Side-chain replacements in an antibody Fv against a bacterial DapH/DapD/GlmU-related protein

Target, a DapH/DapD/GlmU-related protein or one domain of it: MFETMNHLPSEDGRIVDKGSPIVVEDDVWIGAGAILLPGVRIGRGAIVAAGAVVTKDVPAFARVGGVPATPLN

Starting Fv: VH: EVQLQQSGPELEKPGASVKISCMASGYTSTDVDMNWVKQSNGKSLEWIGNIRPSNGITRYNQKFKDKATLTVDKSSSTAYMQLKSLTSEDSAVYYCARAGDDSGDWYILEYWGQGTSVTVSS VL: DIVMTQSPATLSVTPGDRVSLSCRASQSNILYVHWYQQKSHESPRLLIKYNEPTGIPSRFSGSGSGSDFTLSINSVEPEDVGVYYCQNYLGWELTFGSGTKLEIK

The two are predicted to dock like this:
Amino acid sequence: MFETMNHLPSEDGRIVDKGSPIVVEDDVWIGAGAILLPGVRIGRGAIVAAGAVVTKDVPAFARVGGVPATPLN
Amino acid sequence: EVQLQQSGPELEKPGASVKISCMASGYTSTDVDMNWVKQSNGKSLEWIGNIRPSNGITRYNQKFKDKATLTVDKSSSTAYMQLKSLTSEDSAVYYCARAGDDSGDWYILEYWGQGTSVTVSS
Amino acid sequence: DIVMTQSPATLSVTPGDRVSLSCRASQSNILYVHWYQQKSHESPRLLIKYNEPTGIPSRFSGSGSGSDFTLSINSVEPEDVGVYYCQNYLGWELTFGSGTKLEIK
């Protein structure tokens, strides 16, 4: 589950979910139930296994899984 | 073709701060991170961190998080690295470097500045 | 943290020799490294990414996976003198190898 370092948006303009954007490059496969934390980049052709929690960048063609996600090869 | 021009050599005393600039020219994308690399003793290469010009988001090698501060001025296409509390161990050549435009390989450094020598003496 | 160890530290060769530069990662599940060449008084230059040349002479090639990687030069030329670095990226960090200096006898 994503825990915000910022609070959710409110009508009074409080800072909510100001985390870094997530970037997913071309040809990425993301398994069901995977969680990507703010600011991660997933490189071209990478595979994120089902249920993985991705806390750090995944380079191109890498396969990652687990909690926290680590290379599977 | 992207060209990266860095500021000139710095000679500083221990405890001082220095700010190195890296100006990009011949260039287009602000979504490509600018990286900084330290070269010690003419050989050892260490990645310091990077900054994305479009949004200012930074990432640091843990070793350098209390030493270096990365900033960017989008309007002048210039990235900066400030080194604080200088010691003789900070004496090195510092490079800015980045990937090519439209590269999904943000971590592969295709373009390099010419390097900035920092010398810390008493 | 990943440590990238290159061997030998210095390699002295004769033009025309076929040479191999070794890069070993401290982790065994690395798919690729990238290679840079730095000539005297110059900035590093990207030589190979993944195992593919980047507009460089065809005599250079990269290979390997897991923890052991090789840069091969099938016929060394005098202009190849310099230091060669392997580089990996994992998580947020770029890691450079210790470098191999190539010199001509």

The site is made of target loops. In the starting model, the heavy chain (HC) forms salt bridges from HC Asp33 to target Arg41, HC Arg59 to target Asp57 and HC Asp105 to target Arg44. The light chain (LC) covers a stretch that includes target Lys56, Asp57, Ala60, Phe61 and Pro71. Binder residues always carry HC or LC, and numbering runs sequentially along each chain, not by an antibody scheme.

Every structure and every effect on binding here is computed, not measured. Each candidate is built on the best design so far, called the baseline, and compared with it.

Candidate 1. It is alanine in place of LC Tyr32 that is under evaluation, and the result is a looser predicted binder than the baseline. The tyrosine, in CDR-L1, rests against target Phe61. With alanine, the complex has no reliable pose from which to read contacts. A methyl group offers far less surface than a ring, so lost cover for Phe61 is a likely cause. The baseline stays.

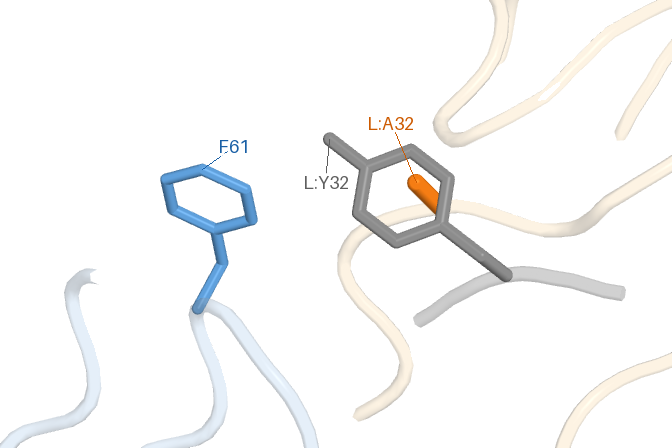
Alanine in place of LC Tyr32 near target Phe61, with the old side chain in gray, the new one in orange and the target in blue. These views use one predicted model apiece and draw its polar contacts as dashes; only those that persist from model to model count as bonds in the text.

Candidate 2. Against the baseline, tryptophan in place of LC Tyr50 lowers predicted affinity. This CDR-L2 tyrosine lies against target Ala60 and Phe61, whereas the variant cannot be placed with confidence. Tryptophan is also aromatic, but its larger ring system may not fit the same space. The tyrosine is kept.

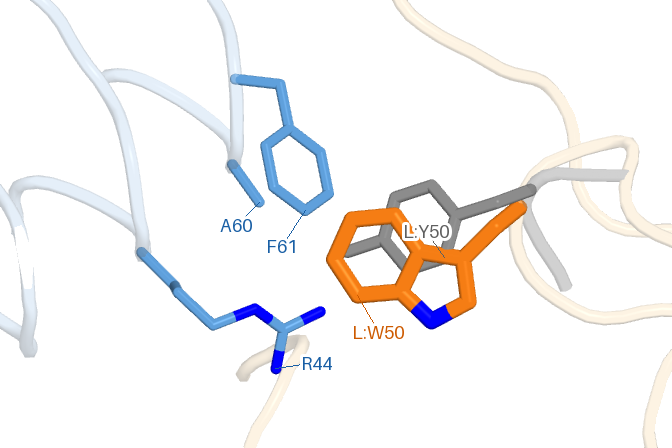
Tryptophan in place of LC Tyr50, laid onto the earlier pose, with target Arg44, Ala60 and Phe61.

Candidate 3. Due to leucine in place of HC Gly104, the modelled interaction is undermined. The glycine, in CDR-H3, only grazes target Glu25, and the leucine variant finds no dependable binding position. The loop may need glycine's backbone freedom, or a greasy side chain may sit poorly beside an acidic residue. The replacement is dropped.

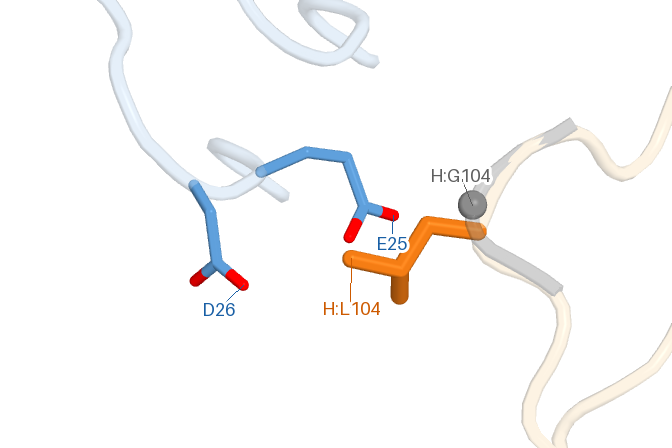
Leucine in place of HC Gly104, laid onto the earlier pose, with target Glu25 and Asp26.

Candidate 4. Introducing glycine in place of HC Ser103 decreases computed affinity. This CDR-H3 serine has no persistent contact with the target, yet the variant's pose is uncertain, so contacts do not explain the result. One possibility is that a glycine next to HC Gly104 leaves the loop too flexible. The serine remains.

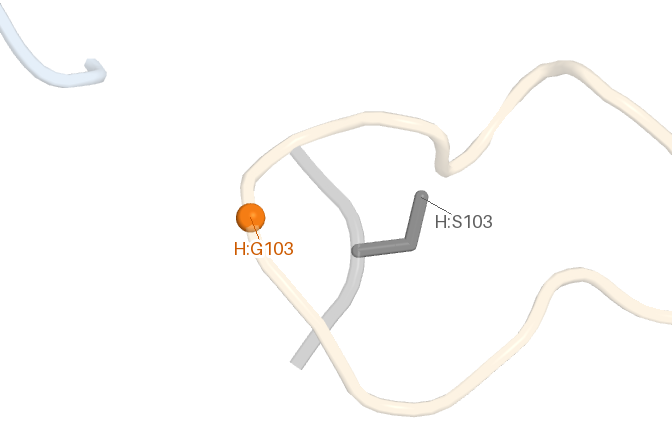
Glycine in place of HC Ser103, laid onto the earlier pose, with no target residue close enough to draw.

Candidate 5. The variant with tyrosine in place of LC Asn29 is expected to bind the target less well. The asparagine, in CDR-L1, sits against target Pro71. Aromatic rings often pair well with proline, but no trustworthy pose emerges here, perhaps because the ring is too bulky for the spot. The starting design is still the baseline.

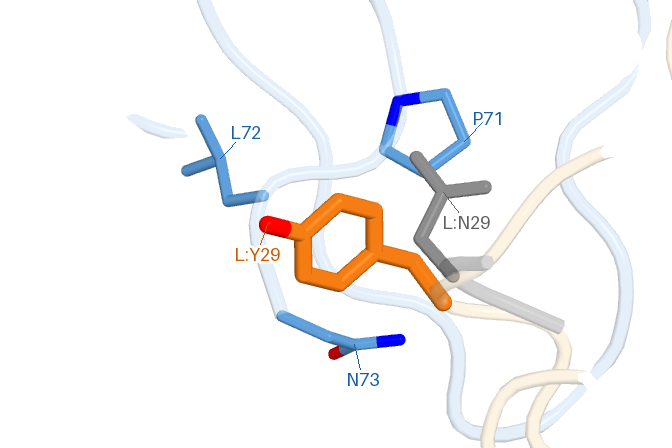
Tyrosine in place of LC Asn29, laid onto the earlier pose, with target Pro71, Leu72 and Asn73.

Candidate 6. With tryptophan in place of LC Leu90, the binder outperforms the baseline in predicted binding. The leucine, in CDR-L3, just reaches target Pro71. The tryptophan lies against target Val58, Pro59, Val64, Thr70 and Pro71. Its broad indole ring suits this largely nonpolar patch and probably buries surface that leucine leaves uncovered. This candidate becomes the baseline.

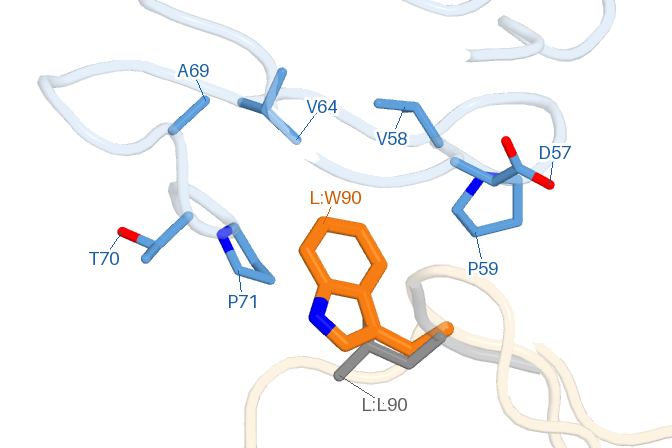
Tryptophan in place of LC Leu90, with target Val58, Pro59, Val64, Thr70 and Pro71 among the residues drawn.

Candidate 7. Next is glutamine in place of LC Leu31, which gives a tighter predicted binder than the baseline. Both side chains touch target Phe61 from CDR-L1, and nearby LC Asn29 gains contact with target Leu72. Glutamine may keep the contact through its methylene groups while offering a polar tip to water, or the loop may settle slightly differently. The contacts do not decide between these readings. The replacement is carried forward.

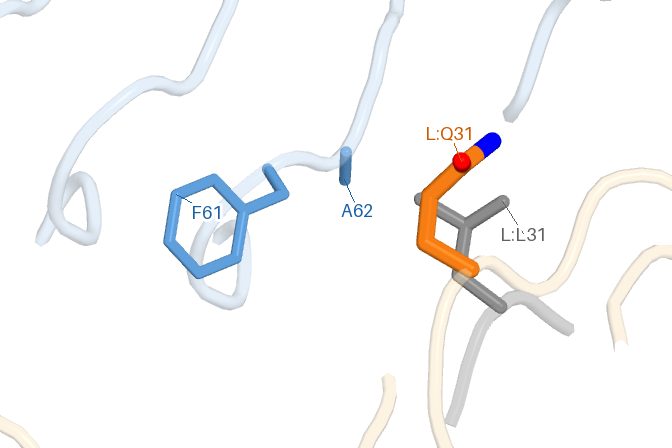
Glutamine in place of LC Leu31, with target Phe61 and Ala62.

Candidate 8. Relative to the baseline, asparagine in place of LC Trp92 raises predicted affinity by a large margin. The tryptophan, in CDR-L3, leans on target Lys56. Asparagine keeps that contact and adds a hydrogen bond to the backbone of target Asp57. A compact amide that can pair with the main chain seems to suit this charged stretch better than a large ring does. The new baseline holds LC Gln31, Trp90 and Asn92.

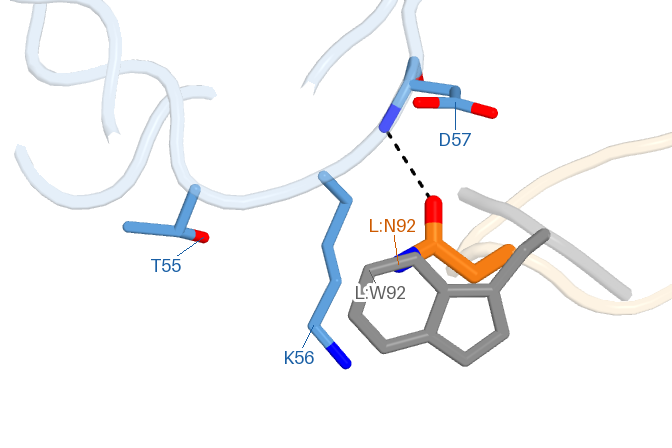
Asparagine in place of LC Trp92, with target Thr55, Lys56 and Asp57.

Candidate 9. Leucine in place of HC Tyr107 weakens the modelled interaction. The CDR-H3 tyrosine packs against target Pro59 and hydrogen-bonds to the backbone of target Ala60. Leucine retains the packing, but has no polar side-chain group and loses the bond. HC Trp106 also loses its hydrogen bond to target Asp57, and LC Asn29 leaves target Leu72 and Asn73. HC Asp31, Asp33 and Arg52 gain contacts with target Arg41, apparently without making up the difference. The tyrosine stays.

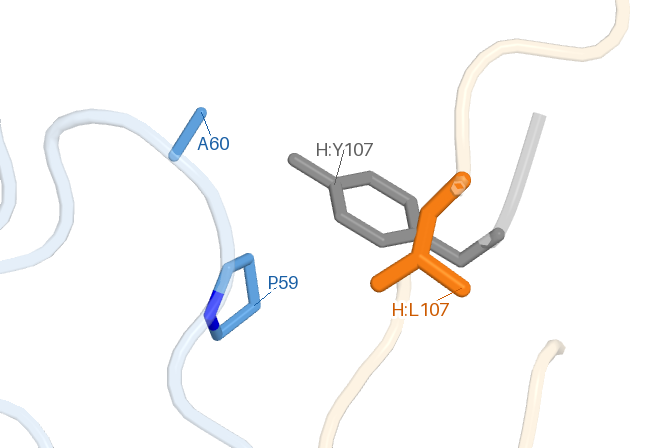
Leucine in place of HC Tyr107, with target Pro59 and Ala60.

Candidate 10. Introducing glutamate in place of HC Ser103 leaves computed affinity about unchanged. In the current baseline, the serine brushes target Arg41. Glutamate instead lies near target Glu25 and Asp26, which share its negative charge. Any repulsion seems to cost little, perhaps because water screens it at the edge of the interface. The replacement is not adopted.

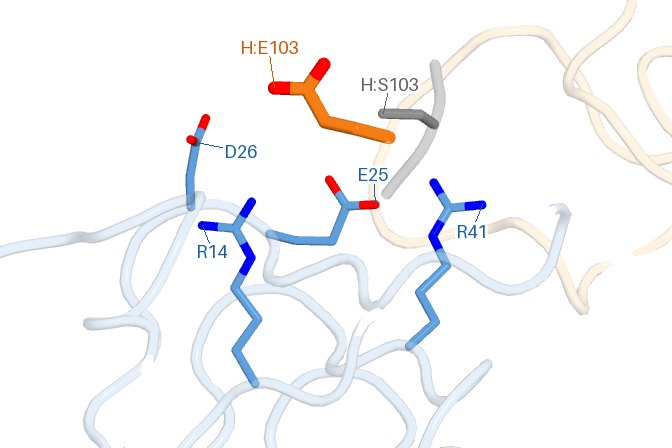
Glutamate in place of HC Ser103, with target Arg14, Glu25, Asp26 and Arg41.

Candidate 11. The variant with glycine in place of LC Ser28 is predicted to bind about as well as the baseline. This CDR-L1 serine makes only glancing contact with target Pro71, and glycine makes no lasting contact at all. The side chain appears to contribute little. The baseline is unchanged.

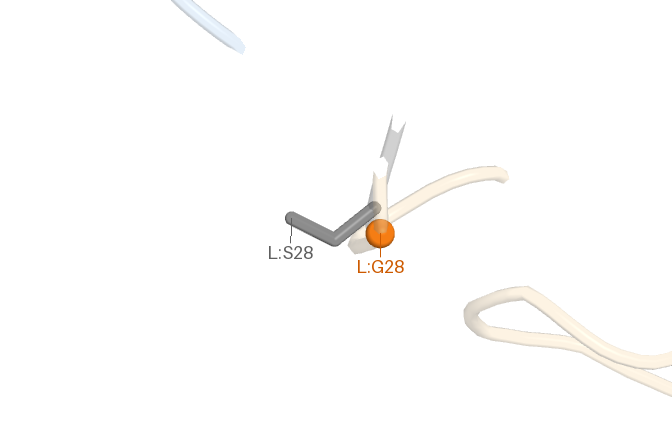
Glycine in place of LC Ser28, with no target residue near enough to draw.

Candidate 12. With glycine in place of LC Asn92, the binder underperforms the baseline in predicted binding. The packing against target Lys56 and the hydrogen bond to the target Asp57 backbone give way to a faint touch on Asp57. HC Trp106 loses its bond to Asp57 too, although LC Gly91 gains a backbone bond there and LC Tyr89 gains contact with target Pro59. Together with candidate 8, this suggests that asparagine helps through its own contacts, beyond simply being smaller than tryptophan. It is retained.

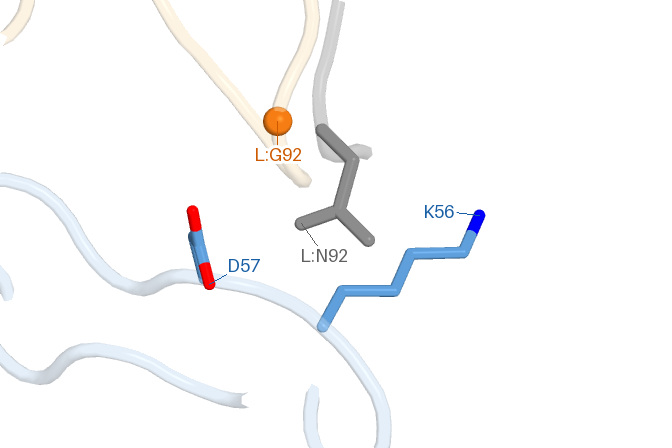
Glycine in place of LC Asn92, with target Lys56 and Asp57.

Candidate 13. Here the replacement is methionine in place of LC Tyr32, and the result is a looser predicted binder than the baseline. Methionine still touches target Phe61, but LC Asn29 loses both its packing on target Pro71 and its hydrogen bond to that residue's backbone. A flexible chain may support CDR-L1 less well than a rigid ring. The tyrosine is kept.

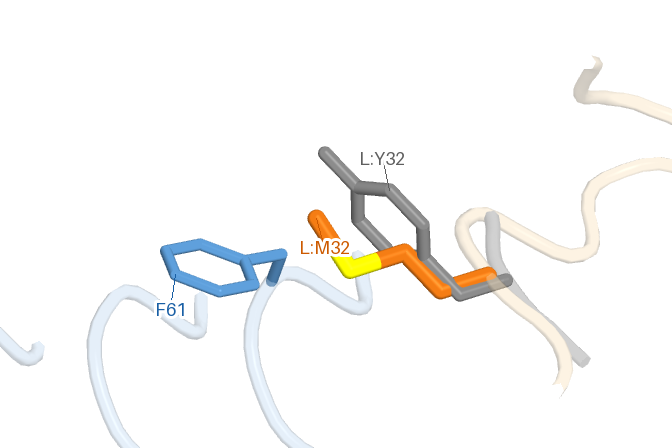
Methionine in place of LC Tyr32, with target Phe61.

Candidate 14. Phenylalanine in place of LC Tyr32 keeps predicted affinity near baseline. It rests on target Phe61 as tyrosine does. Set beside the alanine and methionine results, this points to the aromatic ring as the useful feature, with the hydroxyl dispensable. With no clear gain, the baseline stands.

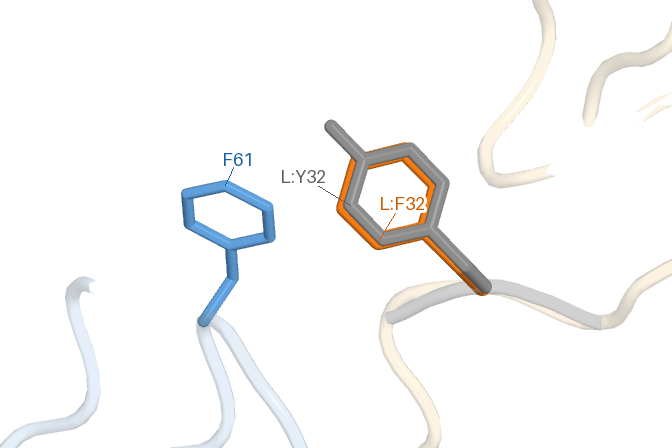
Phenylalanine in place of LC Tyr32, with target Phe61.

Candidate 15. Due to asparagine in place of LC Tyr89, the modelled interaction is severely undermined. The CDR-L3 tyrosine packs against target Asp57 and hydrogen-bonds to it, while the shorter asparagine merely skims target Pro59. HC Arg59 loses its salt bridge to Asp57, HC Trp106 its hydrogen bond to Asp57, and HC Tyr107 its packing on Pro59. New contacts form from HC Ser103 to target Glu25 and Arg44, and from HC Gly104 to target Ala60, suggesting a shifted pose. The tyrosine probably helps organize both chains around Asp57, and it stays.

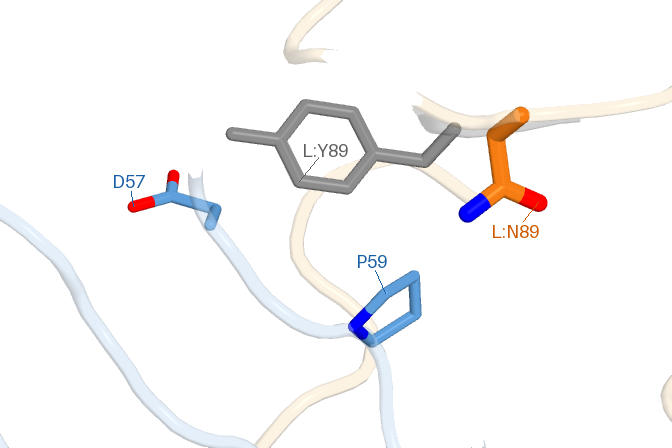
Asparagine in place of LC Tyr89, with target Asp57 and Pro59.

The best design overall is candidate 8, predicted to bind far better than the start. It has glutamine in place of LC Leu31, tryptophan in place of LC Leu90 and asparagine in place of LC Trp92, and its interface is modelled with confidence.

Final Fv: VH: EVQLQQSGPELEKPGASVKISCMASGYTSTDVDMNWVKQSNGKSLEWIGNIRPSNGITRYNQKFKDKATLTVDKSSSTAYMQLKSLTSEDSAVYYCARAGDDSGDWYILEYWGQGTSVTVSS VL: DIVMTQSPATLSVTPGDRVSLSCRASQSNIQYVHWYQQKSHESPRLLIKYNEPTGIPSRFSGSGSGSDFTLSINSVEPEDVGVYYCQNYWGNELTFGSGTKLEIK

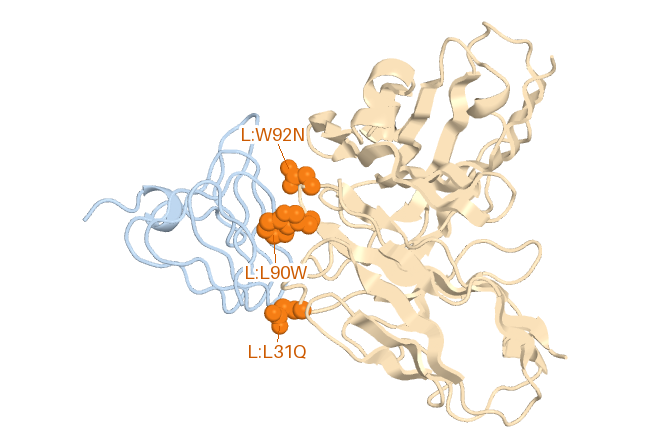
The whole final complex, with the target in pale blue, the binder in pale orange and the side chains that differ from the start as orange spheres.

The predictions favor a binder that surrounds target Asp57, with a tyrosine at LC 89, a small amide at LC 92 to bond with the backbone, and HC Arg59 and Trp106 as further partners. On the nonpolar surface, they favor tryptophan at LC 90 against target Pro59, Val64 and Pro71, and tyrosine at HC 107 to cover target Pro59 and bond to target Ala60. Around target Phe61, they favor tyrosine or phenylalanine at LC 32, tyrosine at LC 50 and glutamine over leucine at LC 31. Salt bridges from HC Asp31 to target Arg14 and HC Asp105 to target Arg44 also appear in the final model, though neither is tested by replacement.

The predictions disfavor the larger side chains tried at LC 29, LC 50 and HC 104, glycine at HC 103 or LC 92, and the nonaromatic replacements tried at LC 32, LC 89 and HC 107. Extra bulk is favored where nonpolar target surface lies within reach but uncovered, and contacts gained at the margins do not appear to repay those lost around target Asp57.